# Reading a minibinder's interface with a cupin domain

The surface this binder covers is a patch of strands and loops that mixes aromatic, aliphatic and charged side chains. It belongs to a Cupin 2 conserved barrel domain-containing protein from Erysipelotrichales. All structures and binding effects here come from computation, not measurement.

Target sequence: MDYINKNSITVDALCGRGLIRAVGKNSCFDSDKMTVGYALYRKEYGIMEPHAHAEETVIITKSVNGYVSWGNDAHHLQRTIALEEGMILHIPENEWHAFHYDEGGCVEIVFIYGQGDNCRPEDNER

Starting binder, a helical design of 64 residues: NRKEEEHYFALRMTRWYLDRYAERGGASDKEVEFFKELLDAYVEKGYLTEEEAEEFAEEIKKLQ

Computed backbone of the complex, before any changes:
Amino acid sequence: MDYINKNSITVDALCGRGLIRAVGKNSCFDSDKMTVGYALYRKEYGIMEPHAHAEETVIITKSVNGYVSWGNDAHHLQRTIALEEGMILHIPENEWHAFHYDEGGCVEIVFIYGQGDNCRPEDNER
Amino acid sequence: NRKEEEHYFALRMTRWYLDRYAERGGASDKEVEFFKELLDAYVEKGYLTEEEAEEFAEEIKKLQ
């Protein structure tokens, strides 16, 4: 059994978020079968970026004026809900979504993939 | 393609903020500054043109 506190993992500032990679490829603990980490959405990490990738499960661990927007097919981000701590989101493969917040806000999540990385469909050509 | 998706995302996000501020009856000075920072970042990344960003900046000023 291996263990670590997220506070001991270096935060990677990437494209509108801070990433804490706990389990998976290029993570604190190697896995080919799952990815687990935290994402921090805060102003210091830049603007929110759109995402579509492999199937993901998200647990909301903090929300201050935080939201998620999403869409299907040709209509990205038509739906929005306010985020609350403890919410669980299941995001299908290739569904466009964005975590965002209003002025003075932030969002923090745990993210989970059923694979060792988060390869986006547009990056992997099918 | 990826560029069309990035452009579409930026349009939807900027519209989301504008509609939200309009529904609330306006935008505070801090909210306007936050929104303009968003527009500047989208232009820098190539998600919006400068012309598009200027149009959105004019819209939020009407709500200020």

Each step edits the parent, the best design so far. Residues belong to the binder unless labelled as the target's.

## 1. Positions 9 and 62

F9 rests against target M48, E49, P50, L77 and A98, while K62 has no lasting contact. Is changing F to Y at position 9 and K to E at position 62 likely to harm binding?

No, it is predicted to be neutral, and the parent stays. Y9 trades its contact with target A98 for a hydrogen bond to the target M48 backbone, perhaps an even exchange. E62 remains unengaged.

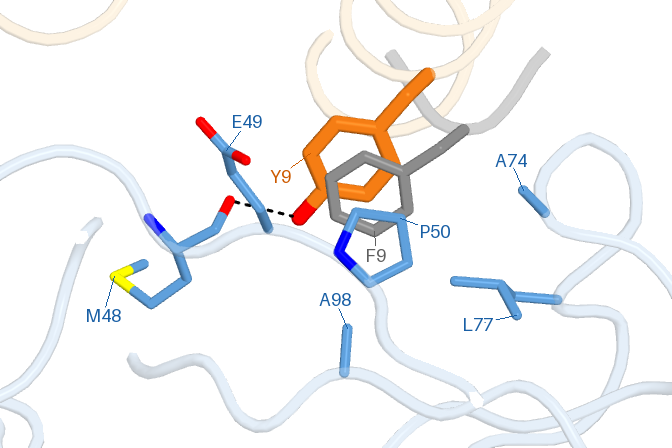
F to Y at position 9, with the old side chain gray, the new one orange, and target residues including M48, P50 and A98 blue. Dashes in these pictures mark polar contacts in a single prediction; some don't hold up in repeat predictions, and the text doesn't count them.

## 2. Positions 13 and 34

M13 touches target H100, and F34 lies along target Y101, D102 and E103. Do M to Y at position 13 and F to Q at position 34 hurt or help binding?

They are predicted to hurt. The variant cannot be placed reliably, so contacts offer no explanation.

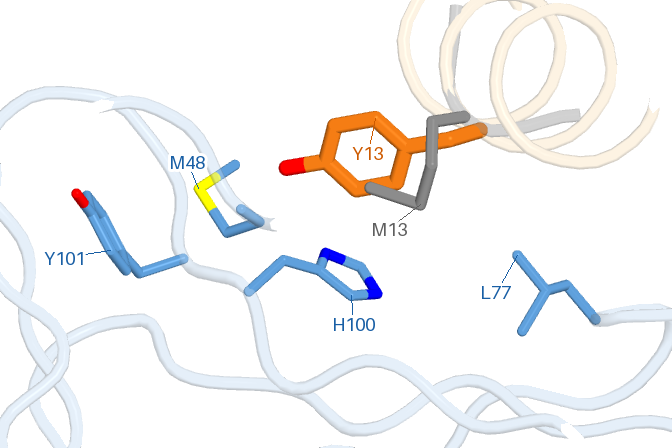
M to Y at position 13, laid onto the parent's pose near target M48, L77, H100 and Y101.

## 3. Positions 13 and 41

M13 meets target H100, and A41 meets target I47. Would M to Q at position 13 and A to R at position 41 disrupt binding?

Yes, predicted binding weakens, and the pose is uncertain. Both edits put polar groups at nonpolar positions, so either could be responsible.

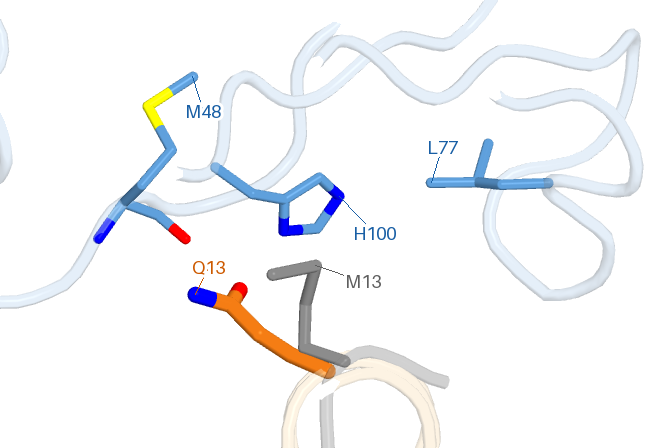
M to Q at position 13, near target M48, L77 and H100.

## 4. Positions 6 and 31

E6 has no stable partner, and E31 sits near the like charge of target D102. Are E to L at position 6 and E to A at position 31 likely to be harmful?

No, a large benefit is predicted, and this variant becomes the parent. L6 leans on target E49, and A31 grazes target E103. R2 gains a salt bridge to target E49 and a hydrogen bond to the target P50 backbone, while R12 bonds to the target H75 backbone. A41 leaves target I47, and K45 loses its bridge to target E49. Removing acids near acidic loops probably eases repulsion, though neither edit is isolated.

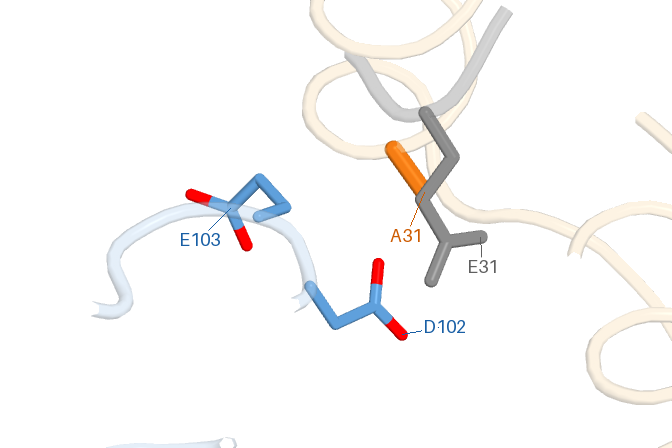
E to A at position 31, beside target D102 and E103.

## 5. Positions 9 and 17

F9 contacts target M48, P50, L77 and A98. Y17 touches target Y101 and D102, hydrogen bonding to the former's backbone. Do F to V at position 9 and Y to R at position 17 hurt or help?

They hurt modelled binding greatly. V9 reaches target P50, A74 and L77 but loses M48 and A98. R17 keeps the backbone bond and forms a salt bridge with target D102. That bridge apparently cannot replace the packing of two aromatic rings.

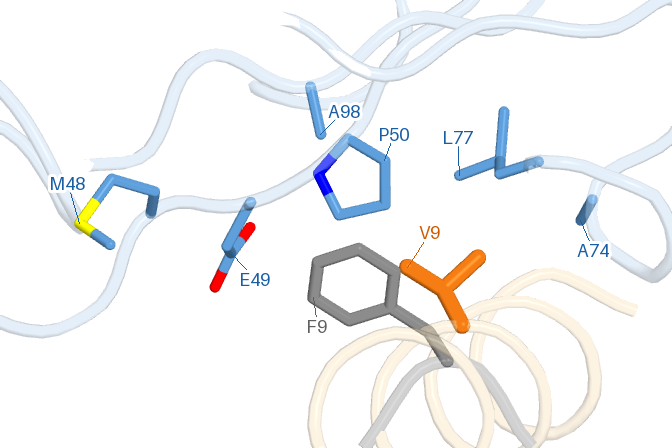
F to V at position 9, among target M48, P50, A74, L77 and A98.

## 6. Positions 9 and 24

F9 occupies the same nonpolar patch, and R24 forms a salt bridge with target D102. Would F to W at position 9 and R to H at position 24 disrupt binding?

Yes, severe disruption is predicted, and no dependable pose emerges. Tryptophan may be too bulky, or the shorter, mostly neutral histidine may forfeit the bridge.

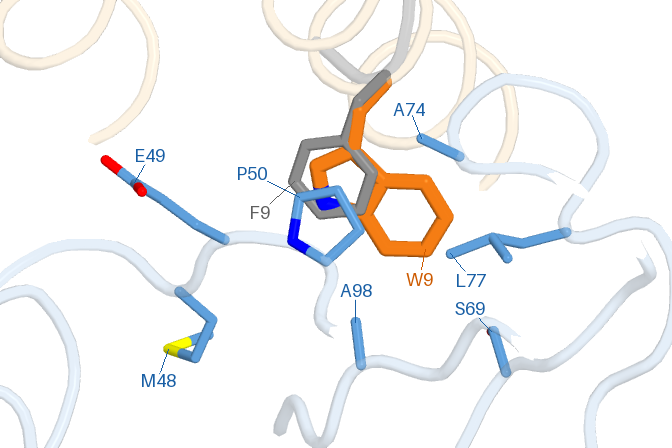
F to W at position 9, laid onto the parent's pose among target M48, P50, L77 and A98.

## 7. Positions 12 and 20

R12 hydrogen bonds to the target H75 backbone, while R20 lies against target Y67 and bonds to it. Are R to S at position 12 and R to L at position 20 likely to harm binding?

No, they are predicted to be beneficial, and both carry forward. S12 only brushes target H75, L20 skims target Y67 and D102, and R24 takes over the hydrogen bond to target Y67. Less competition between neighbouring arginines may help, but these sparse contacts do not fully explain the gain.

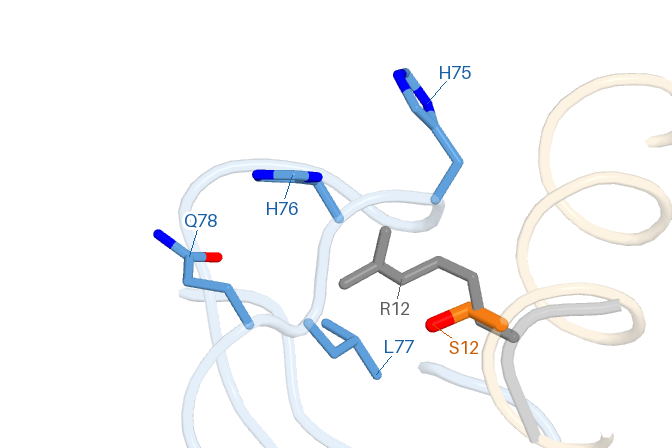
R to S at position 12, near target H75, H76, L77 and Q78.

## 8. Positions 34 and 47

F34 covers target Y101 through E103. Y47 touches target I47 and E49, hydrogen bonding to the latter. Do F to Y at position 34 and Y to H at position 47 hurt or help?

Neither, by prediction, so the parent stays. Y34 keeps its packing and adds a hydrogen bond to the target Y101 backbone. H47 keeps its bond but loses its packing. The effects may be small or may cancel.

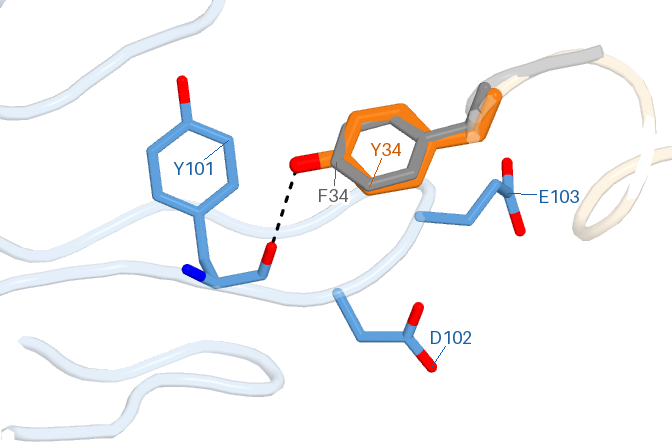
F to Y at position 34, beside target Y101, D102 and E103.

## 9. Positions 16 and 30

W16 spans target Y67, T80 and H100, and K30 touches target E103. Would W to H at position 16 and K to H at position 30 disrupt binding?

Yes, computed binding falls sharply. H30 still meets target E103, but H16 retains only target H100. The smaller ring probably covers too little of the strand surface, although losing the lysine's charge may also matter.

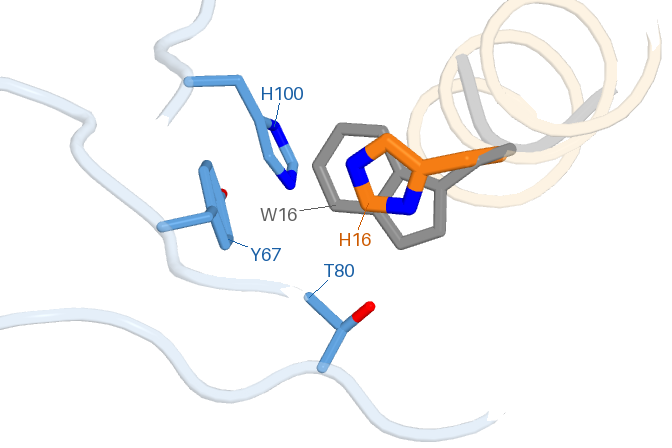
W to H at position 16, with target Y67, T80 and H100.

## 10. Positions 2 and 34

R2 engages target E49 and the target P50 backbone, and F34 covers target Y101 through E103. Are R to S at position 2 and F to Y at position 34 likely to be harmful?

No, the expected effect is neutral, and the parent is kept. S2 lets go of the target, while Y34 again bonds to the target Y101 backbone. Together with step 8, this suggests that position 34 accepts either ring and that R2 is dispensable.

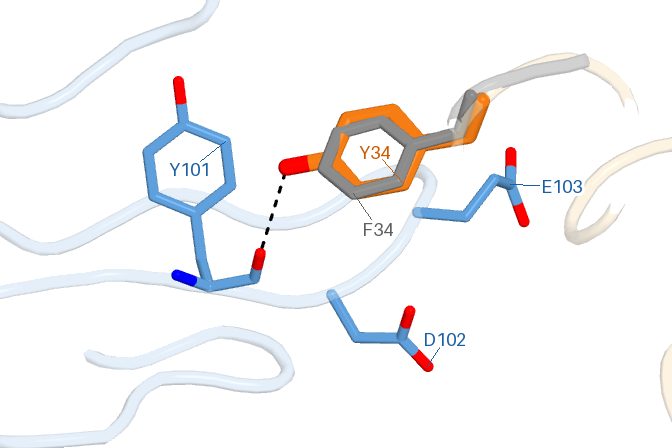
F to Y at position 34, alongside target Y101, D102 and E103.

## 11. Positions 8 and 30

Y8 rests on target H75, and K30 on target E103. Do Y to Q at position 8 and K to Y at position 30 hurt or help?

They hurt predicted binding. Both replacements keep the same partners, leaving the cause unclear. The cost may lie in losing a ring against histidine or a positive charge near glutamate.

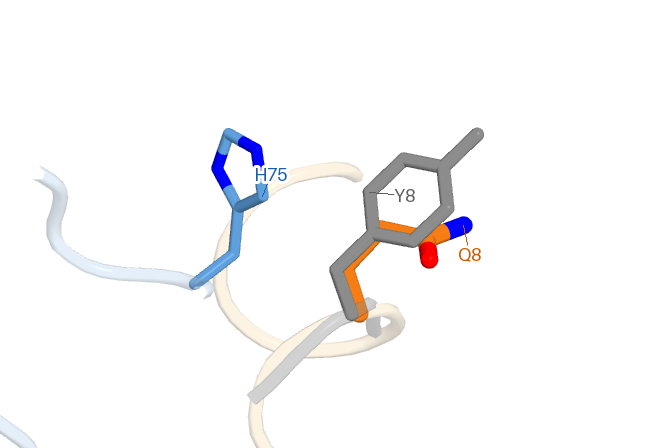
Y to Q at position 8, beside target H75.

## 12. Positions 12 and 34

S12 grazes target H75, and F34 lies along target Y101 through E103. Would S to L at position 12 and F to N at position 34 disrupt binding?

Yes, the predicted loss is large, and the binder's placement is unresolved. As in step 2, an amide replaces the ring at position 34, suggesting that aromatic packing matters there. L12 may share the blame.

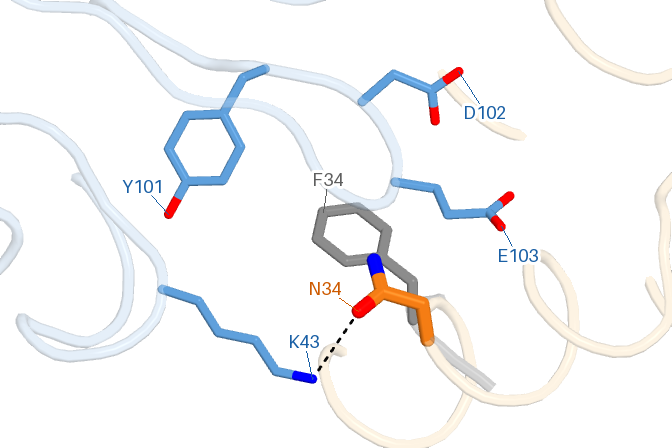
F to N at position 34, near target K43, Y101, D102 and E103.

## 13. Positions 20 and 30

L20 lightly contacts target Y67 and D102, and K30 meets target E103. Are L to R at position 20 and K to E at position 30 likely to harm binding?

Yes, they are predicted to be very harmful. R20 hydrogen bonds to target Y67 and forms a salt bridge with target D102, but Y21 loses its hold on that aspartate and Y17 stops packing against target Y101. E30 stays beside target E103. Arginine may displace useful neighbours while glutamate adds repulsion.

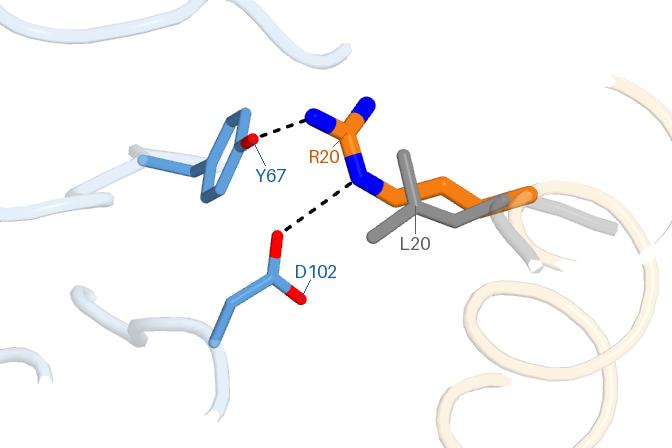
L to R at position 20, with target Y67 and D102.

## 14. Positions 5 and 12

E5 touches target A74, and S12 just reaches target H75. Do E to Q at position 5 and S to N at position 12 hurt or help?

They help modelled binding, giving a new parent. Q5 contacts target A74 and H75. N12 hydrogen bonds to the target H75 backbone and touches target H76, while the F9 backbone also bonds to that of target H75. The neutral amides appear to seat the helix more snugly against this loop.

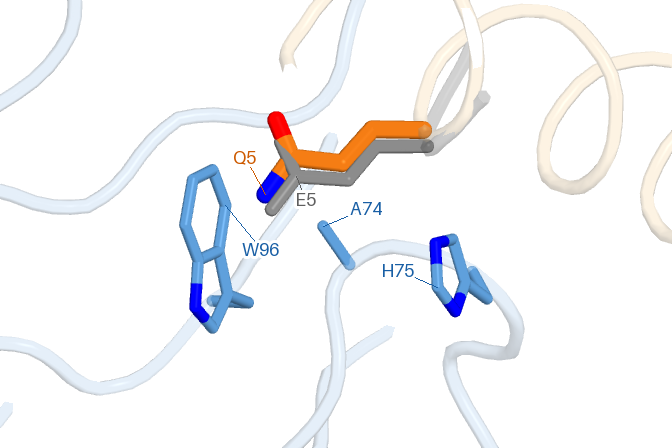
E to Q at position 5, near target A74, H75 and W96.

## 15. Positions 8 and 13

Y8 lies against target H75, and M13 against target H100. Would Y to R at position 8 and M to S at position 13 disrupt binding?

Yes, expected binding is far weaker. R8 still meets target H75, but S13 has no lasting contact, probably because it is too short. F9 also loses its backbone bond, and N12 leaves target H76.

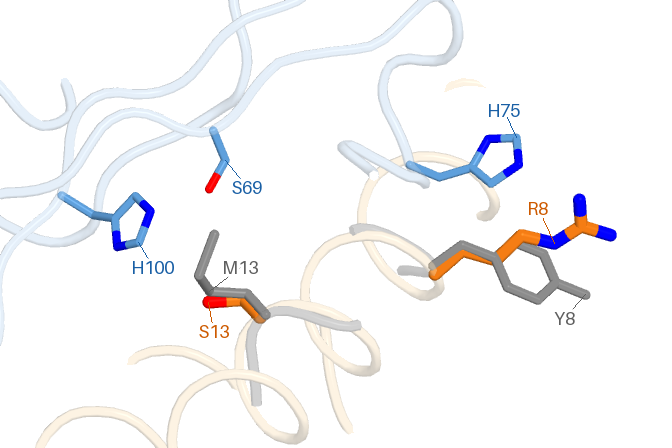
Y to R at position 8 and M to S at position 13, with target S69, H75 and H100.

## 16. Positions 2 and 8

R2 pairs with target E49 and bonds to the target P50 backbone, while Y8 touches target H75. Are R to H at position 2 and Y to Q at position 8 likely to be harmful?

Yes, harm is predicted. H2 bonds to target E125 instead. Q8 keeps target H75, but the F9 backbone bond and the N12 contact with target H76 vanish again. Since R2 was replaceable in step 10, losing Y8 is the likelier cause.

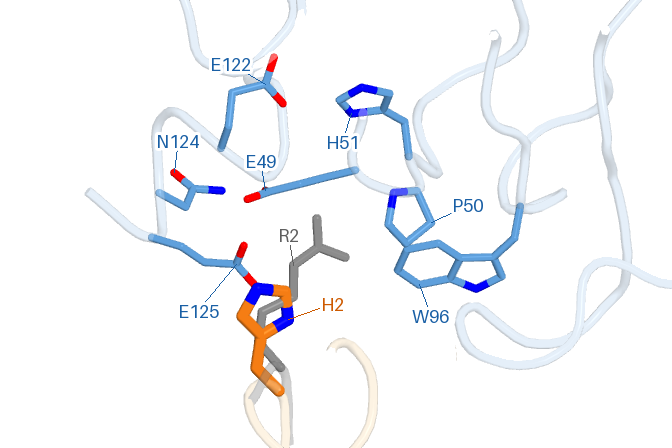
R to H at position 2, near target E49, P50 and E125.

## What this target wants

The best design comes from step 14, with predicted binding far better than the start's. It carries E to Q at position 5, E to L at position 6, R to N at position 12, R to L at position 20 and E to A at position 31.

Final binder: NRKEQLHYFALNMTRWYLDLYAERGGASDKAVEFFKELLDAYVEKGYLTEEEAEEFAEEIKKLQ

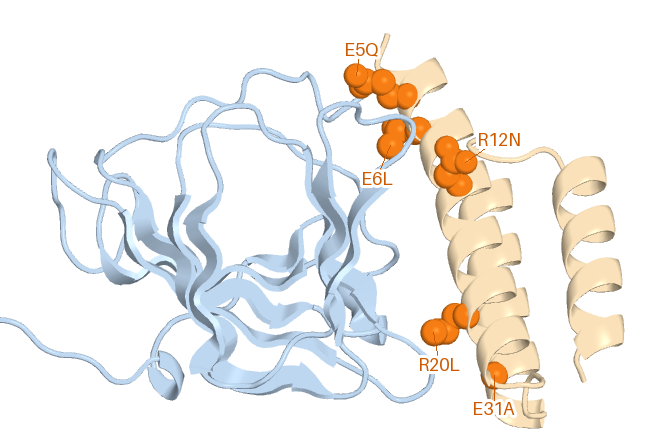
The final complex, with the target pale blue, the binder pale orange and side chains that differ from the start as orange spheres.

Because edits come in pairs, preferences at single positions are inferences. The predictions favor a largely aromatic core: F or Y at position 9 against target P50 and L77, M13 on target H100, W16 across target Y67, T80 and H100, and Y17 with F or Y at position 34 beside target Y101.

Around that core, they favor Y8 and neutral amides at positions 5 and 12 along the target H75 loop, with Y21 and R24 holding target D102 and K30 near target E103. Nonpolar residues suit positions 6, 20 and 31.

They disfavor acids facing the target's acidic loops, a much smaller or larger side chain at position 9, arginine at position 20, and polar replacements for M13 or the core's rings, other than tyrosine for phenylalanine.